# Mutating a minibinder against a SnoaL-like protein

The target is a SnoaL-like domain-containing protein from Actinomycetes.

Target sequence: MTAATREVFERYHACWEARDPDRIAELHTADSVFHLHSGQAPVRGRAAVREAAAGMFALVPDLAFTFVSLRTGEDFWVVQWKLTGTSVSGAAVDVDLADFVVVENGAVKEKHSYVDGMAMQAALASPEAAGAETH

Starting binder: SEEEEVRRAIERALDDPARAAQVFFEMSPRAAENPRLRELLDEIVEIARNPSGSPAATFERARPLLREFFERMLESPHRGEFARSILQ

Modelled complex:
């Protein structure tokens, strides 16, 4: 039922709002695939998913999601977000994100994230010197 | 040698917070197989999420952990992927 899928979506997203890599990974299947389609290879397995999520929070410690839309099927969802935050380099992160997520037995079996790669590269480019004590 | 070039690139990245962060992010999924790398990753994440003073001061706290993370990646089965990442 799409209602059950929406409940999985809500539980899963709460883990990302908490920025909790362990809880995120717990809601993935053991053989789960997480693929950030911005030039990176797929991440495979619950343990590697945990580390990928942790790496994202290291890069953008205040990572946040502004909801745009959700469509659910019986065992999948597609969600659109605006992804925001400040990277460790000081650059503003403000990018469009869409996730296609496949659910199996109440857990995330596949997560495919489509993000504006140009905007993400720009977020990585700012030197920390801009925040230095020139003032 | 290639190893010498990679070690110089590690030193350059350790002087460039944006570069260090990018390489760390790209290699973070590869930490899953190694308990020490997972521990380093957790400590680095805690520093990033609990900054102190300026961004430069925060990076100084992370630098020795990032150095060990990169050195261990160079010594890992993922050294080829790491070399490509850090030499970009």

All structures and outcomes here were computed by a predictive model, not measured, and real binding may differ.

## Helices 3 and 4 of the binder

The first mutant was D42E/A48M. In the binder's helix 3, D42 formed a salt bridge with target R50 close to the like-charged E51, and A48 rested against target A58 and P61. What the pair did, basically, was sharply reduce predicted binding. The model found no reliable placement for the binder. Both side chains grew and may have been crowded, but neither could be blamed individually.

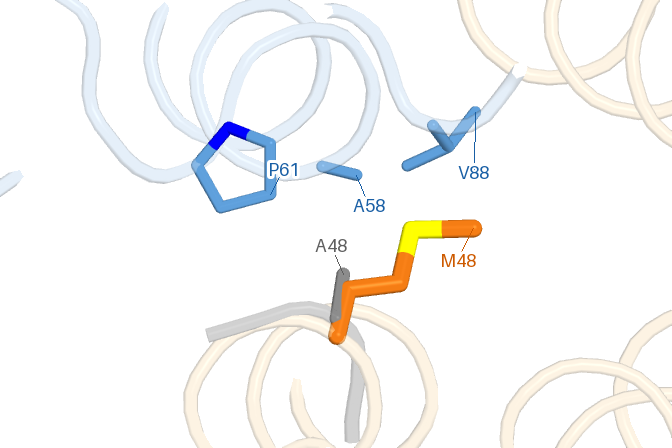
A48M near target A58, P61 and V88, with the mutant laid onto the parent's pose (old side chain gray, new orange, target blue). These views use one predicted model apiece and draw its polar contacts as dashes; the text goes by what most predictions agree on, which may be fewer bonds.

The starting binder was next changed by V45E/P55V. V45 in helix 3 packed against target A54 and A58, while P55 in helix 4 had no lasting contact. What followed for predicted binding was impairment, and the pose became uncertain. A carboxylate would be poorly accommodated between two alanine methyl groups, although P55V may also have contributed.

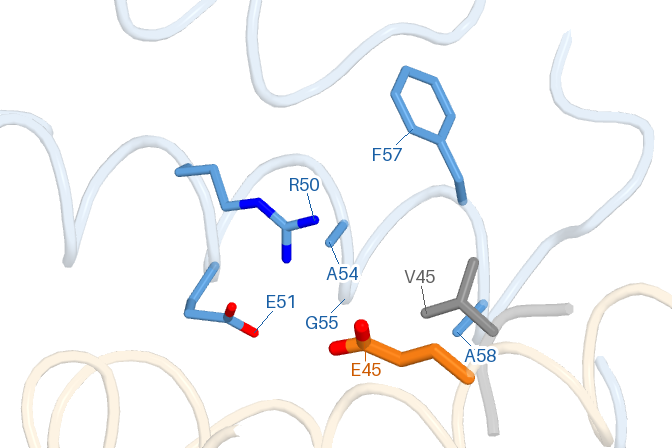
V45E beside the target stretch from R50 to A58.

## Helix 2 and the edges of the interface

R30Y replaced a helix 2 arginine that only grazed target A41. Here, predicted binding improved, and this mutant became the parent, the design on which further mutations were made. Y30 had no persistent contact with the target, so the contacts did not explain the gain.

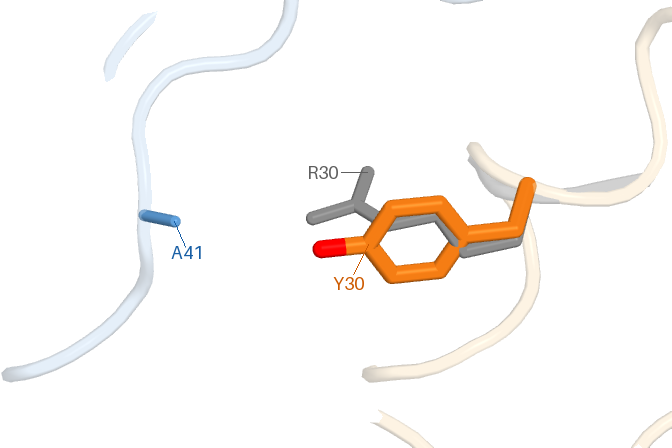
R30Y near target A41.

E26G removed a helix 2 side chain that brushed target Q40. Carrying it, the binder was impaired in predicted binding relative to the parent. G26 still brushed Q40, so the cost may have come from glycine's tendency to loosen a helix.

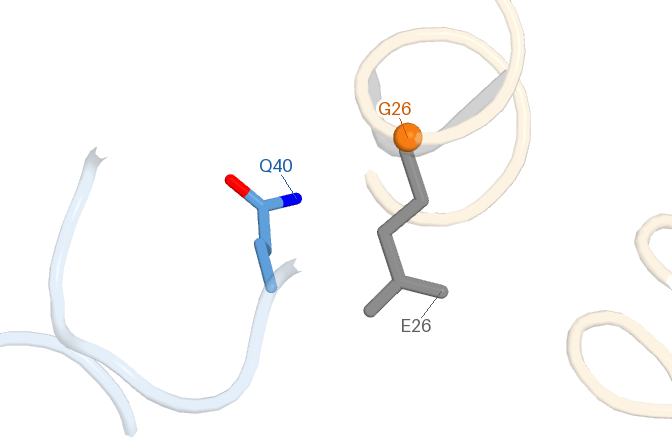
E26G near target Q40.

F24Q/R49Q altered both contacting helices. F24 in helix 2 lay against target A58, and R49 in helix 3 hydrogen-bonded to the backbone of target R19. What these mutations did was greatly boost predicted binding, and both were carried forward. Q24 lightly touched target G55, A58 and L59, while Q49 settled against P61. The smaller side chains may have let the helices seat more comfortably, but the credit could not be divided between them.

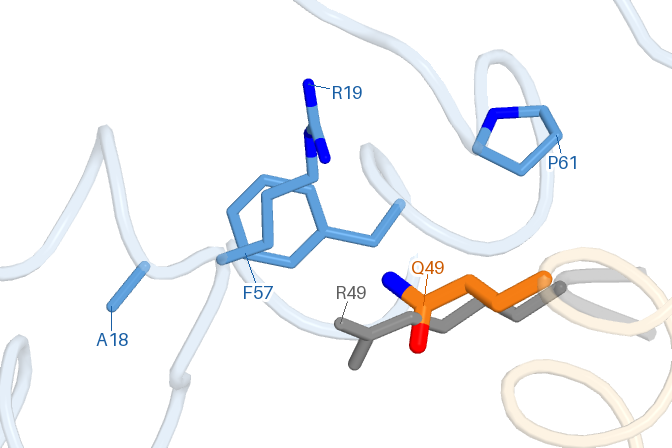
R49Q with target A18, R19, F57 and P61.

The new parent was changed by Q24G/P55Q. Q24 made the light contacts just described, and P55 just reached target V88. The predicted result was severe impairment. G24 no longer held any contact, Q55 hydrogen-bonded to the backbone of target G90, and binder A21 met target L59. Meanwhile, binder P29 lost its packing on target A52, and binder A48 its packing on A58. The new contacts apparently could not compensate for a shifted central interface, whichever mutation caused the shift.

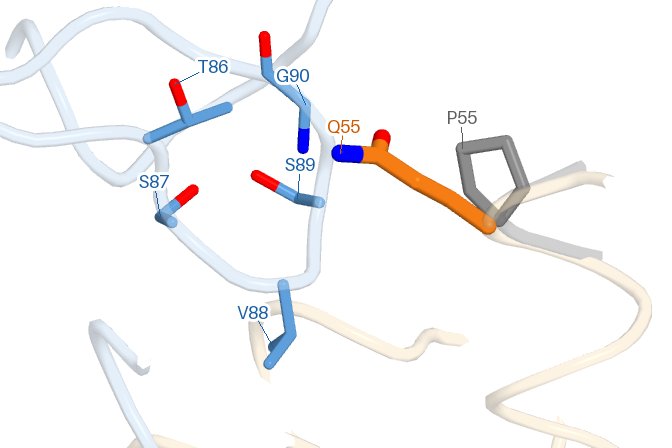
P55Q beside the target segment from T86 to G90.

## Around target E51

S28M replaced the helix 2 serine that hydrogen-bonded to the backbone of target E51. With this mutation, predicted binding suffered badly. The binder adopted a different pose, with M28 against target A98 and Y114. Methionine has no hydroxyl and was probably too long for the original site.

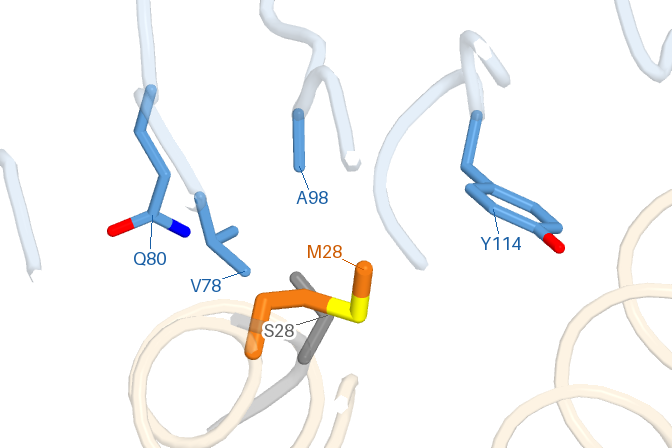
S28M with target V78, Q80, A98 and Y114, the parent laid onto the mutant's pose.

S28G took away the same hydrogen-bonding side chain without adding bulk. Compared with the parent, this mutant was greatly impaired in computed binding, and it had no dependable pose. Small size alone was evidently insufficient, suggesting that the hydroxyl mattered, though glycine may also have weakened the helix.

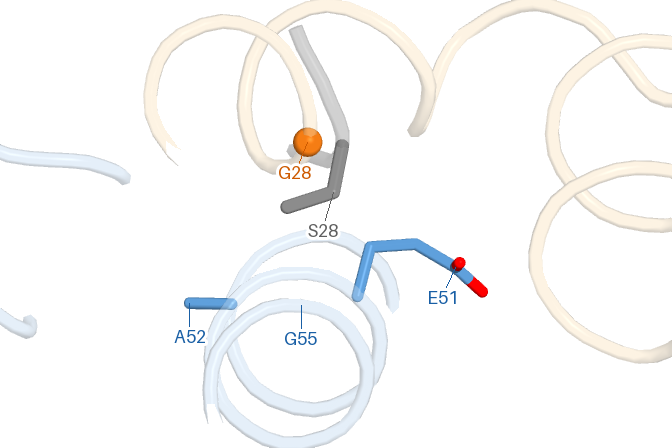
S28G near target E51, A52 and G55.

R38L/L41I changed two helix 3 residues. R38 packed and formed a salt bridge with target E51 but also lay near the positive R50, and L41 rested on E51 and A54. What the pair did was reduce predicted binding steeply. The complex could not be modelled with confidence. The altered branching may have fitted poorly against the target helix, at either position or both.

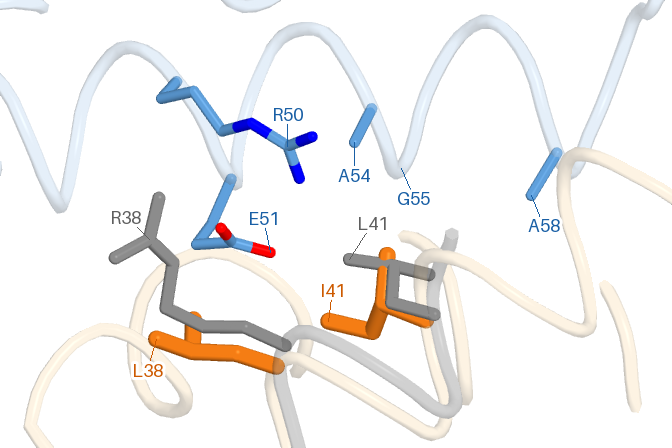
R38L/L41I facing target R50, E51, A54, G55 and A58.

The parent was then changed by R38M alone, at the arginine lying between attraction to E51 and repulsion from R50. What followed was a predicted enhancement, and R38M was kept. M38 still packed against E51, binder Q24 gained a hydrogen bond to the backbone of target G55, and L41 now reached G55 too. A flexible, uncharged, unbranched chain plausibly preserved the packing while relieving the repulsion, which made the salt bridge expendable.

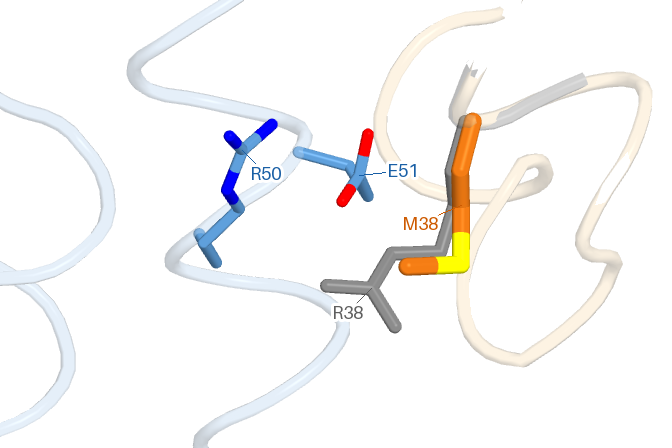
R38M beside target R50 and E51.

## Along helix 2

In A18V/P55L, the helix 2 alanine had rested on target S126, and the helix 4 proline had skimmed V88. Predicted binding suffered heavily, and no trustworthy pose emerged. Valine may have crowded S126, or proline may have been needed to shape the binder. Every mutant at position 55 fared worse, but each carried a second mutation, so its role remained unresolved.

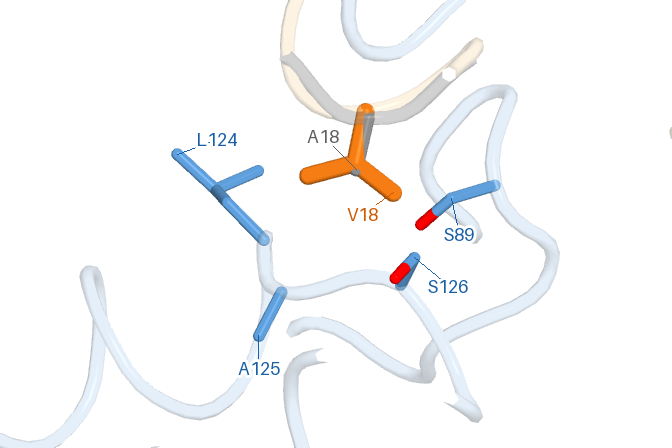
A18V near target S89, L124, A125 and S126, the mutant laid onto the parent's pose.

F25L shrank the helix 2 residue that spanned target L36, G55, M56 and L59. Carrying it, the binder was predicted to bind much more weakly than the parent. L25 retained G55 and M56 but reached neither leucine. Being hydrophobic was not enough, it seemed: this patch needed the reach of the aromatic ring.

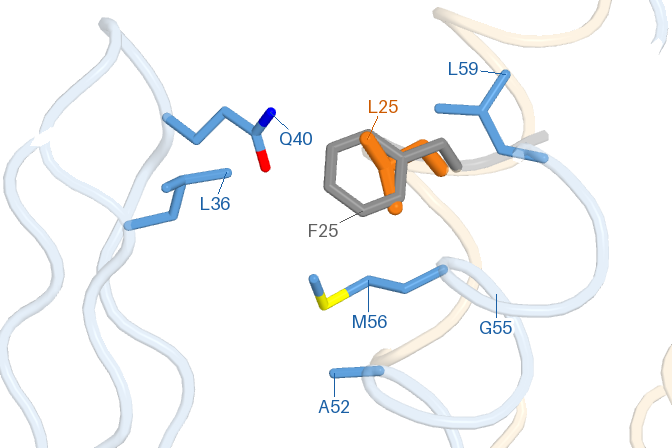
F25L among target L36, Q40, A52, G55, M56 and L59.

Q24R replaced the glutamine now hydrogen-bonded to the backbone of target G55. Its effect was to cut predicted binding drastically, leaving the binder's position in doubt. Arginine can also donate hydrogen bonds, but its length and charge probably suited this largely nonpolar spot less well than a neutral amide.

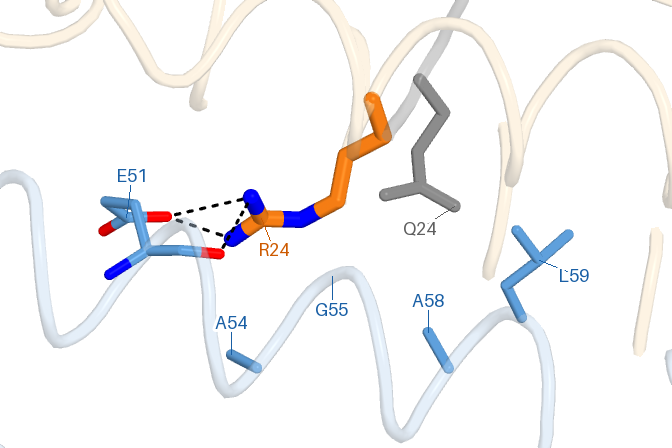
Q24R near target E51, A54, G55, A58 and L59.

## The R50 and E51 patch and the Q40 edge

The binder was changed by M38N, at the helix 3 methionine lying against target E51. A large predicted impairment followed. N38 hydrogen-bonded to E51 and binder A31 also touched it, but Q24 and L41 both lost their contacts with target G55. The short polar side chain may have drawn the binder toward E51 at the expense of its fit elsewhere.

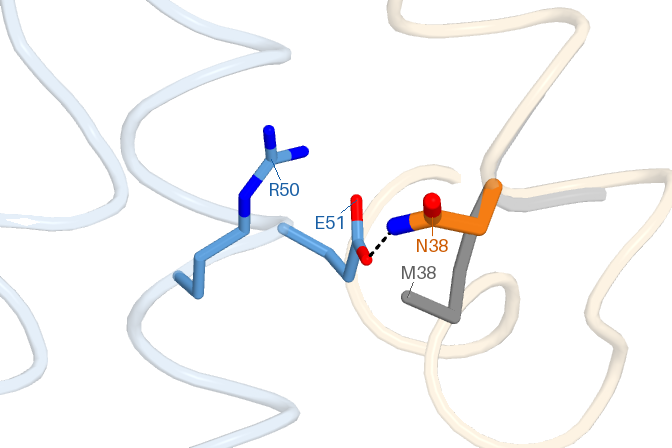
M38N beside target R50 and E51.

D42W replaced the helix 3 aspartate that paired with target R50. Here, modelled binding suffered greatly. W42 packed against target P21, R50 and A54 and hydrogen-bonded to E51, yet the salt bridge was gone, along with the same two G55 contacts. The bulky ring probably displaced the binder, so richer local contacts came with a poorer overall fit.

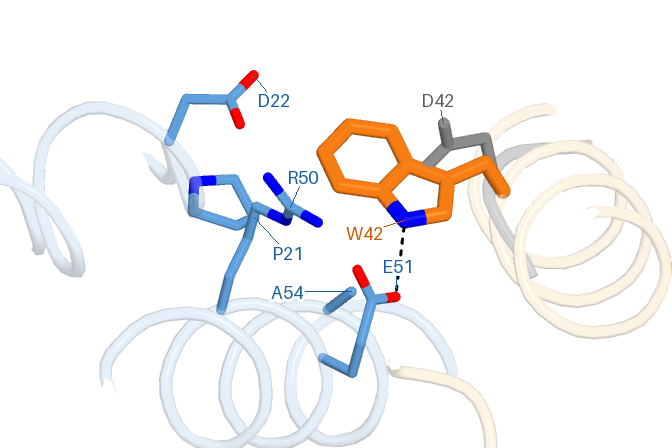
D42W among target P21, D22, R50, E51 and A54.

S28K put lysine in place of the serine bonded to the backbone of target E51. Relative to the parent, the mutant was strongly impaired in expected binding, and the model could not settle on a pose. A positive charge near a glutamate might look attractive, but this site seemed to need a short hydrogen-bond donor, consistent with the methionine and glycine results.

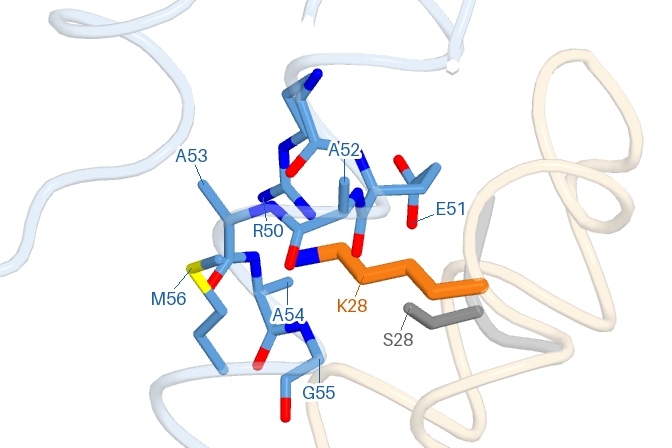
S28K against the target stretch from R50 to M56, the mutant laid onto the parent's pose.

E26M changed the helix 2 glutamate at the fringe of target Q40. What it did, basically, was leave predicted binding about as it was, and the parent was retained. M26 touched Q40 just as lightly. Together with E26G, this suggested that a helix-friendly residue mattered more here than charge.

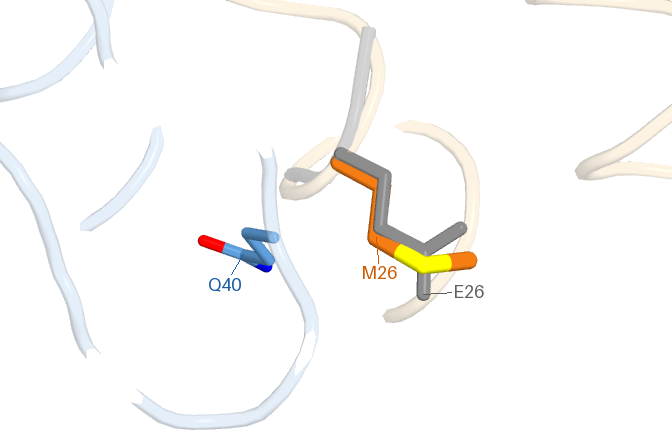
E26M near target Q40.

## What the target wants from a binder

The best design carried F24Q/R30Y/R38M/R49Q. Its interface was modelled with confidence, and its predicted binding was far better than that of the starting binder.

Final binder: SEEEEVRRAIERALDDPARAAQVQFEMSPYAAENPRLMELLDEIVEIAQNPSGSPAATFERARPLLREFFERMLESPHRGEFARSILQ

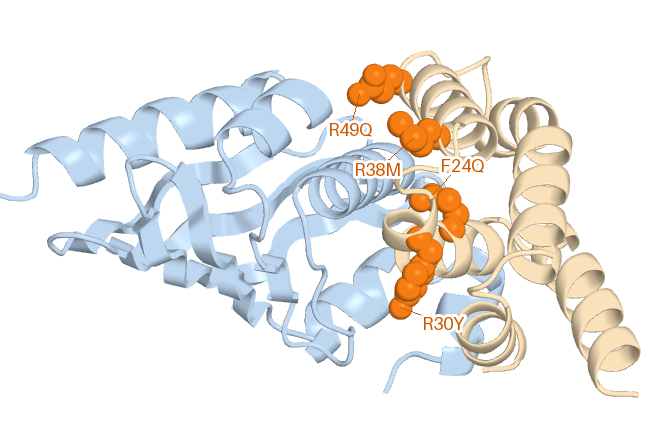
The final complex, with the target pale blue, the binder pale orange and the side chains that differ from the start as orange spheres.

The predictions favored two binder helices fitted closely against the target helix that bears R50 through L59. In helix 2, they favored aromatic F25 across target L36, M56 and L59, and two neutral polar residues bonded to the target backbone: Q24 to G55 and S28 to E51. Tyrosine was preferred to arginine at binder position 30, for reasons the contacts did not reveal.

In helix 3, they favored flexible, uncharged M38 on target E51 and acidic D42 opposite R50. Binder L41, V45 and A48 supplied nonpolar packing along the target helix and out to P61, which Q49 also touched, although none of these four was tested alone.

The changes to avoid, according to the predictions, were glycine in helix 2, long side chains at 28, arginine at 24, leucine at 25, a short polar residue at 38 and a bulky ring at 42. A new hydrogen bond or extra packing did not pay when the contacts along the central target helix were lost in exchange.